# Fitting a minibinder to an acidic surface on an aminopeptidase P family protein

How does a small helical binder hold on to a surface where acidic side chains surround a little patch of valine and isoleucine? Charged groups are costly to take out of water unless they find partners, as are the exposed backbone groups of the loops that form much of this site. The target that poses this problem is an aminopeptidase P family N-terminal domain-containing protein from Bacillaceae.

The target sequence, which may be a single domain, is: MMYELQKKNLSKAVELLKKEHIDLWLIFTSEGSDPSLTYVTGVETVGPGAFLITRKGEKLVICSTIDAQDIRECNLFDDVRTYQGDLEEVLKGTIAELNPTKIAVNYSEEHPIADGLTVGRFRWLQEMLIPIYKGEFVSSENVLLRLQLSEQETAL

The starting minibinder, 90 residues long, is: QFYSEDMSLLELARKFVKYYRKKGGDPDLDSEEFKDVMDDVLDKLMENNGLGFPEDASDEDREYAEERYERLKEKVRRKLHKRLRELRAQ

Co-folded model of the target and the binder:
């Protein structure tokens, strides 16, 4: 049973994004430091990466060439993109393609599971996206808390 | 050499297995010769993916930077060893 839990979590996340009126859930992390990653992938990443889940059900990853094959082999994602050097241009282009108006990020004042995006990375993200994104950034906490609860209810 | 700047871990592992099979065997993952080659390759992979060691770290920061770098490098090593084991089983 490879990655069946993550597959269920991603499907549930899409349902929650629709319910919360969130266009895109963006997880931006490196070194596998974001505690939410176990919900969306069973693969440890080393380099910087971005996981993009849309309310339409699209599941995209931007990752280093170190991580790419492991991510592809999960069979959880529709599109795995790699970058040269750093991920800025690929991420900017991908978000422009998706054209969201409300992005959830892992920032939460109350819930550590939803607080894996550091303030410095969040500020960088906001500044980098200024040319192409004028929408809102909201917390992913309502998505992640419900995923966490759902896993606890099904754990043996 | 076994590596180039845009090479994936899988491509690199294929080159290692191909090279050693031409030499009459599989790579000995525990030999010091192979560990030395692997260390050089991993350093280049790290650098090419924005994870290189900061050459300008202060003396105070250097010890922490070294510990972090080696921890990340060990994660990459484990990924590469996984691929080598899979290819040797073929």
């Amino acid at each position: 049973m490879m990655y069946e839990l993550q597959k269920k979590n991603l499907s549930k996340a899409v349902e929650l994004l629709k319910k919360e009126h969130i266009d895109l859930w963006l997880i931006f992390t490196s070194e596998g430091s974001d505690p939410s990653l176990t919900y969306v992938t069973g693969v440890e990443t080393v380099g910087p990466g971005a996981f993009l889940i849309t309310r339409k059900g699209e599941k995209l990853v931007i990752c280093s060439t170190i991580d790419a094959q492991d991510i592809r082999e999960c069979n959880l994602f529709d599109d795995v993109r790699t970058y040269q050097g750093d991920l800025e241009e690929v991420l900017k282009g991908t978000i422009a393609e998706l054209n969201p108006t409300k992005i959830a990020v892992n920032y939460s004042e109350e819930h550590p599971i939803a607080d894996g995006l550091t303030v410095g990375r969040f500020r960088w993200l906001q500044e980098m996206l200024i040319p192409i994104y004028k929408g809102e950034f909201v917390s992913s906490e309502n998505v992640l808390l419900r995923l966490q609860l759902s896993e606890q209810e099904t754990a043996l | 050499q076994f590596y180039s700047e845009d090479m994936s871990l899988l491509e690199l592992a294929r080159k290692f297995v191909k090279y050693y099979r031409k030499k009459g065997g599989d790579p000995d993952l525990d030999s010091e010769e192979f560990k030395d080659v692997m260390d050089d390759v991993l350093d280049k992979l790290m650098e090419n993916n924005g994870l290189g060691f900061p050459e300008d770290a202060s003396d105070e920061d250097r010890e922490y930077a070294e510990e972090r770098y080696e921890r990340l490098k060990e994660k990459v090593r484990r990924k590469l060893h996984k691929r080598l084991r899979e290819l040797r089983a073929q």

All structures and outcomes described here are computed predictions, and none has been verified by measurement. Each trial edits the template, meaning the best binder so far.

## Helix 3 and the acidic patch

In the binder's helix 3, K79 forms salt bridges with the target's D67 and D70, hydrogen-bonds to its E44 backbone and rests on its V46. Binder R83 pairs with target D70 and E73. Is it true that K79V with R83H would impair recognition?

True, predicted recognition is impaired, and the template stays. The pose shifts, V79 only packs against target E44 and V46, and H83 makes a hydrogen bond to target D70. The missing salt bridges are a likely cause, though the trial cannot divide the blame between the edits.

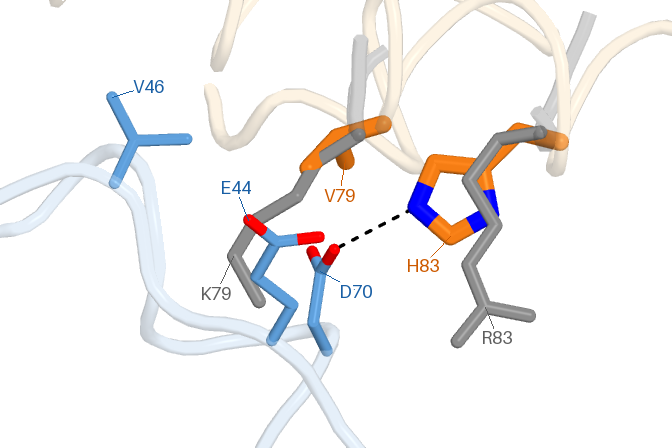
K79V and R83H near target E44, V46 and D70, with the old binder laid onto the new pose, old side chains in gray, new ones in orange and target residues in blue. Here and below, any dashes link polar atoms that lie close in one sampled model; a bond that most other predictions lack is treated as absent in the text.

Binder R68, also in helix 3, pairs with target E31. If we introduce R68K and replace the lysine at the acidic patch through K79W, should we expect improvement?

No, expect a steep decline. The model cannot place this variant reliably. Tryptophan is bulky and uncharged, so it plausibly suits the acidic patch poorly, but R68K may contribute too.

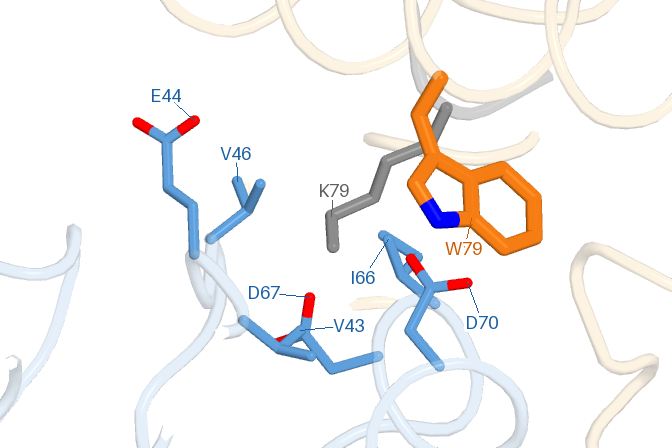
K79W laid onto the earlier design's pose, with target V43, E44, V46, I66, D67 and D70.

Is R83K, which alters only the arginine spanning target D70 and E73, bad news for binding?

Yes, it is predicted to be bad news. K83 keeps the bridge to target D70 but loses target E73, and new hydrogen bonds elsewhere do not compensate. Histidine also misses that glutamate, which suggests that spanning both acids takes arginine's long reach and broad charged tip.

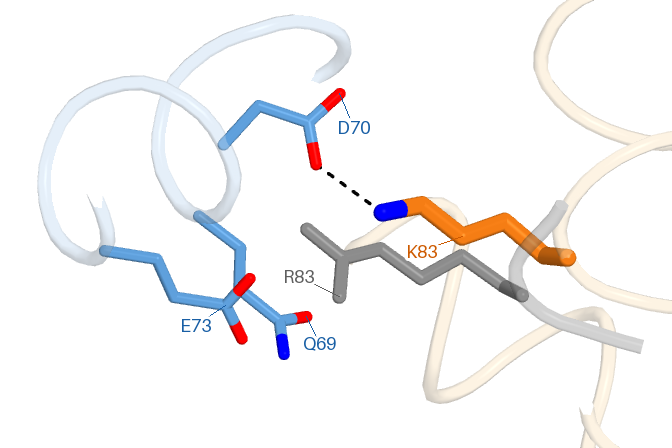
R83K with target Q69, D70 and E73.

## From the periphery to the centre

Binder K22 in helix 1 and V37 in helix 2 have no lasting contact with the target. How would K22G with V37A change engagement?

Modelled engagement is about the same, and the edits are not kept. Neither new residue settles against the target, which probably explains the indifference.

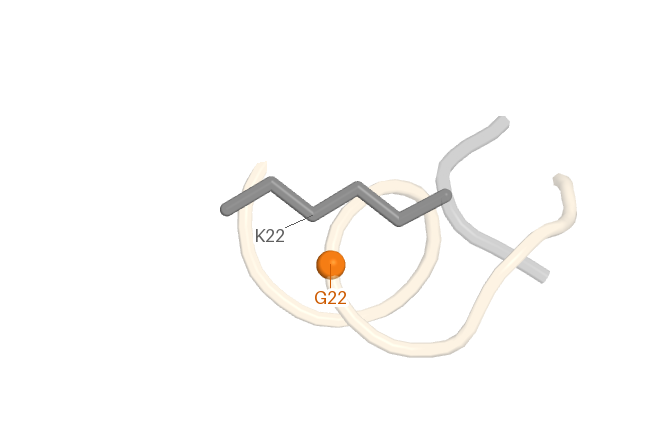
K22G, with no target residue close enough to be drawn.

Binder L51, in the loop between helices 2 and 3, lies against target V46 and G47. Compared with the template, does the L51M version bind better?

No, predicted binding is on a par, so leucine stays. M51 keeps those contacts and also reaches target I66. One flexible nonpolar chain seems able to stand in for the other, and the added contact brings no clear benefit.

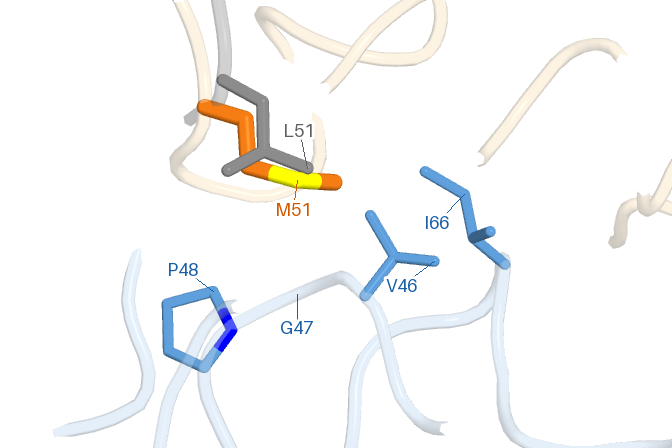
L51M with target V46, G47, P48 and I66.

Binder R78 in helix 3 only grazes target E44. Would R78Y make a stronger or a weaker candidate?

Neither, as it seems equivalent in the model, and the template stands. Y78 finds no steady partner. A positive charge this loosely engaged appears to be dispensable.

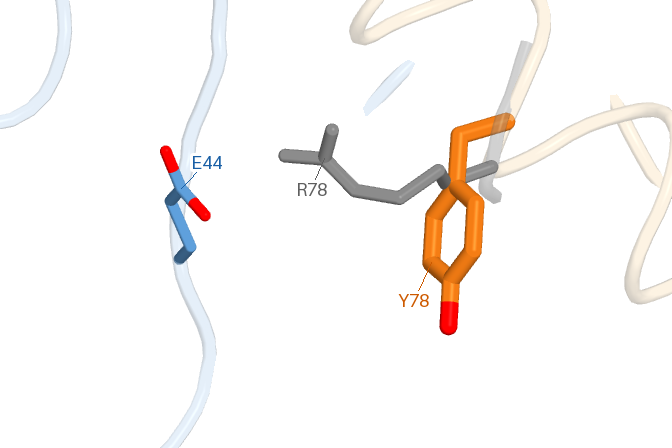
R78Y with target E44.

K79R keeps a positive charge where the binder's lysine bridges target D67 and D70. Is it true that this edit would impair recognition?

True, recognition is expected to suffer. R79 still meets the target's E44 backbone, V46 and D67, but loses its D70. Lysine's compact charged tip probably fits between the two aspartates better than arginine's flat one.

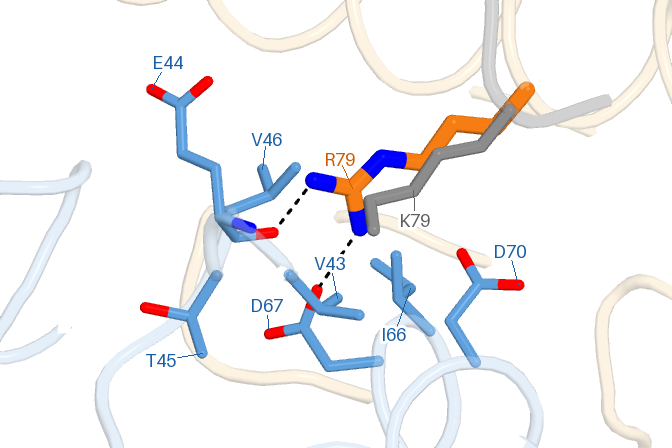
K79R with target residues including E44, V46, D67 and D70.

## Helix 1 and the flanks of the site

Binder L9 in helix 1 sits against target I66, while binder G50 in the loop after helix 2 brushes target G85. If we introduce L9T and G50T, should the binder improve?

No, expect a large decline, with no dependable pose. Threonine offers less nonpolar surface than leucine and allows fewer backbone shapes than glycine. Either effect could be responsible.

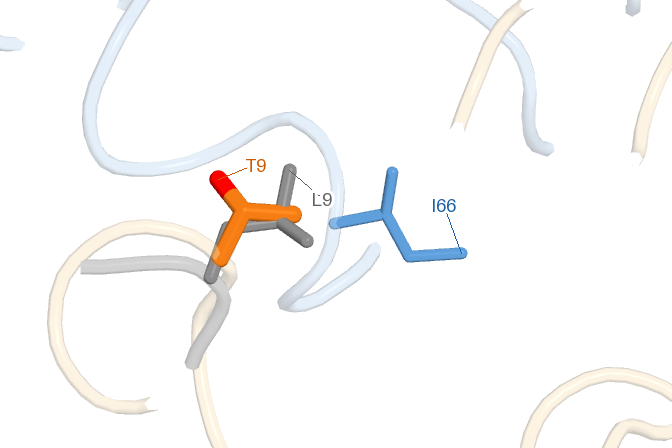
L9T laid onto the earlier design's pose, with target I66.

Binder S8, just before helix 1, scarcely reaches target T65, and binder K82 in helix 3 is equally tentative with target D70. Is S8D with K82R bad news for binding?

No, the prediction is good news, and this variant becomes the template. D8 lies against target T65 and forms a salt bridge with target R72, while R82 forms one with target D70. Both edits turn marginal contacts into charge pairs, so either or both may help. A backbone hydrogen bond also appears between binder G50 and target G85, but it arises in earlier variants that bring no gain.

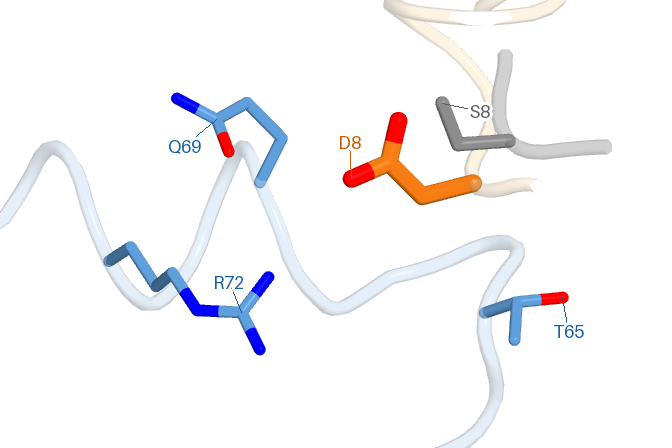
S8D with target T65, Q69 and R72.

Binder L72 in helix 3 leans on target E31 and V46. How would L72Y change engagement?

It weakens predicted engagement, so leucine stays. Y72 keeps both contacts and adds a hydrogen bond to target E31, while binder D8 slips off target T65. The larger ring may nudge the binder out of position, although the contacts do not clearly explain the decline.

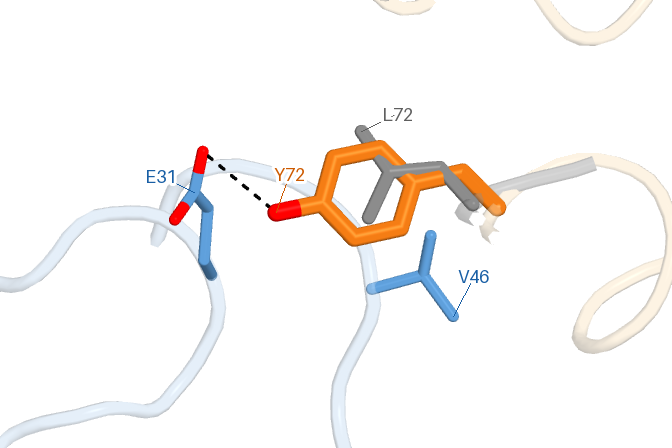
L72Y with target E31 and V46.

Binder L10 in helix 1 rests against target Q69. Does the L10Y version bind better than the template?

Yes, computed binding improves, and the edit is carried forward. Y10 meets the same glutamine, while binder L72 and K79 lose their packing against target V46. An aromatic ring may offer the glutamine a broader surface, but the contacts alone do not account for the gain.

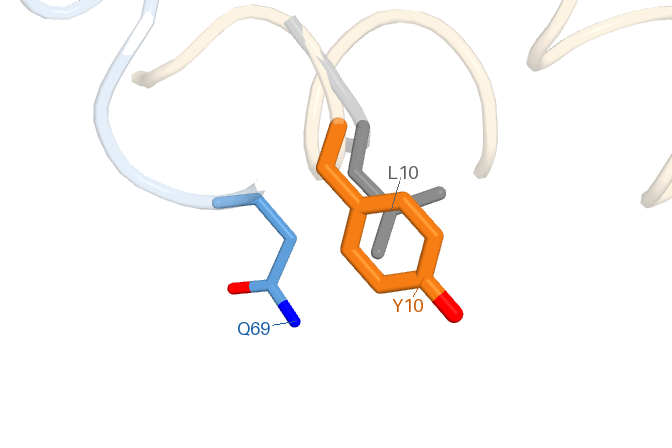
L10Y with target Q69.

Binder E5, in the opening loop, hydrogen-bonds through its backbone to target Q84, and binder L51 now rests only on target G47. Would E5P with L51F make a stronger or a weaker candidate?

Much weaker, the model suggests. P5 keeps the backbone bond, and F51 touches target V46 and G47. However, binder D8 loses target T65 and R72, and binder L9 loses a backbone hydrogen bond to target T65. The rigid proline or the bulky phenylalanine may displace the start of helix 1.

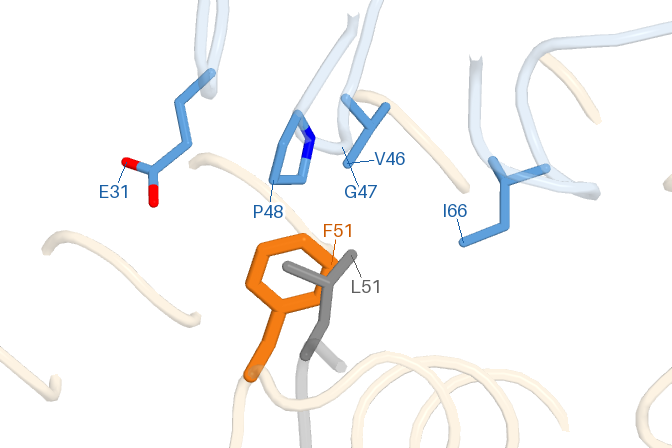
L51F with target E31, V46, G47, P48 and I66.

## The central patch and neighbouring loops

In the template, K79 still holds the target's E44 backbone, D67 and D70. Is it true that K79A would impair recognition?

True, and the predicted damage is severe, leaving no reliable pose. Because this edit comes alone, it shows the lysine's importance directly. Alanine has neither the reach nor the charge for these partners, so the binder probably loses an anchor.

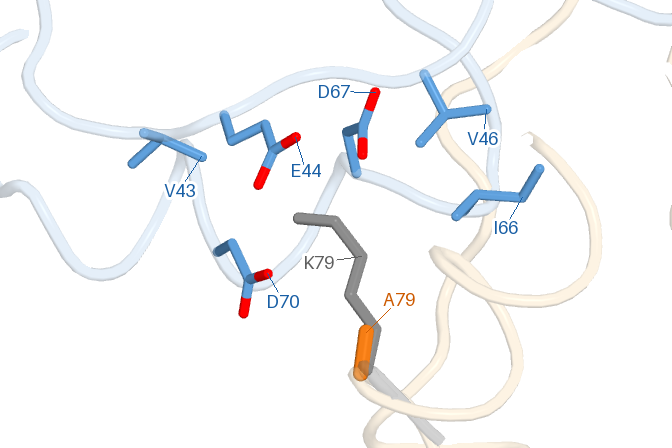
K79A laid onto the earlier design's pose, with target V43, E44, V46, I66, D67 and D70.

Binder D6 in the opening loop skims target Q84, and binder K75 in helix 3 forms a salt bridge with target E44. If we introduce D6G and K75M, should we expect improvement?

Yes, improvement is expected, and both edits enter the template. M75 gives up the salt bridge and lies across target E44 and V46. G6 makes only faint contact with target T65 and Q84, and binder E5 loses its backbone bond to that glutamine. Nonpolar cover may be worth more here than a charge pair, or glycine may relax the loop and remove a negative charge near an acidic target. The trial cannot separate these explanations.

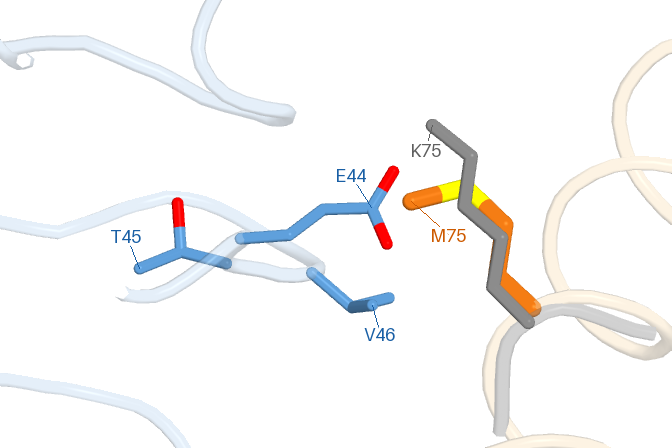
K75M with target E44, T45 and V46.

Binder G50 now shares a backbone hydrogen bond with target G85. Is G50L bad news for binding?

Yes, it is very bad news for predicted binding. L50 reaches target P48, Y83 and L87, but the backbone bond disappears, as do those from binder N48 to target G85 and from binder L9 to target T65. Binder D8 also loses target R72. A side chain here probably prevents the close approach of the backbones, which would also fit the poor result of the variant containing G50T.

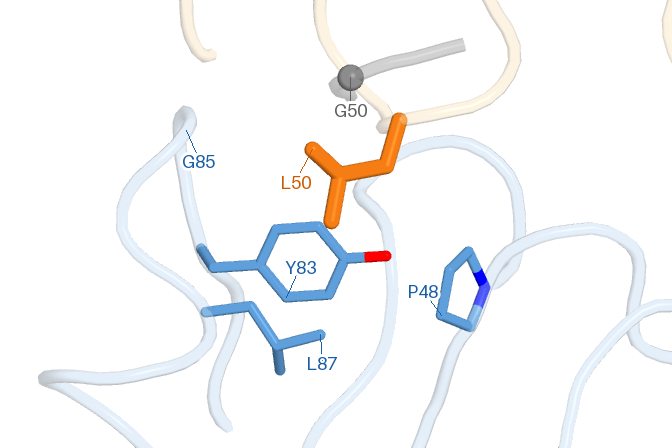
G50L with target P48, Y83, G85 and L87.

In the binder's helix 2, K35 has no steady target partner and L45 touches target I66. How would K35Q with L45M change engagement?

Predicted engagement is essentially unchanged, and the template stays. Q35 remains unengaged and M45 still covers target I66, so methionine appears to be an adequate substitute.

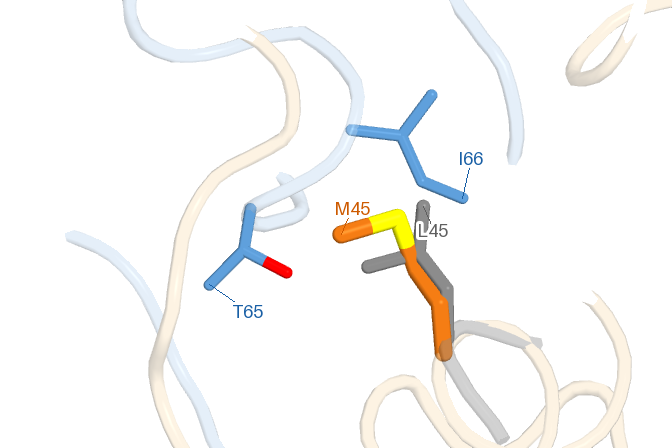
L45M with target T65 and I66.

## The whole interface

The best design carries D6G, S8D, L10Y, K75M and K82R. It is predicted to be far better than the starting binder, and its interface is modelled with confidence.

Its sequence is: QFYSEGMDLYELARKFVKYYRKKGGDPDLDSEEFKDVMDDVLDKLMENNGLGFPEDASDEDREYAEERYERLKEMVRRKLHRRLRELRAQ

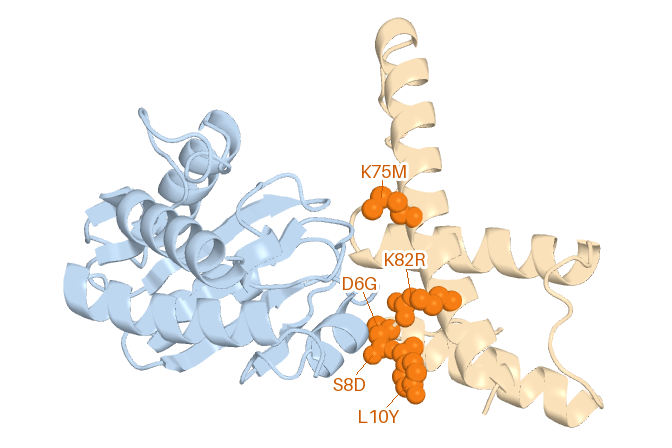
The whole final complex, with the target in pale blue, the binder in pale orange and the side chains that differ from the start as orange spheres.

What does this target want from a binder? The predictions favor particular positive side chains along helix 3: lysine at 79 for target D67 and D70, and arginine at 83 for target D70 and E73. They also favor, as a pair, arginine at 82 facing target D70 and aspartate at 8 facing target R72.

Over the target's V46 and I66, the favored design places aliphatic or methionine side chains at binder positions 9, 45, 75 and 76, though the gain with M75 is shared with G6 and position 76 is untested. Tyrosine at 10 suits target Q69, and glycine at 50 lets the binder's loop pair with the target's backbone.

The predictions argue against replacing binder K79 or R83, even with the other basic residue, against a side chain at 50, and against aromatic bulk at 72 and possibly 51. New packing appears to be a poor trade when it costs the backbone hydrogen bonds to target T65 and G85.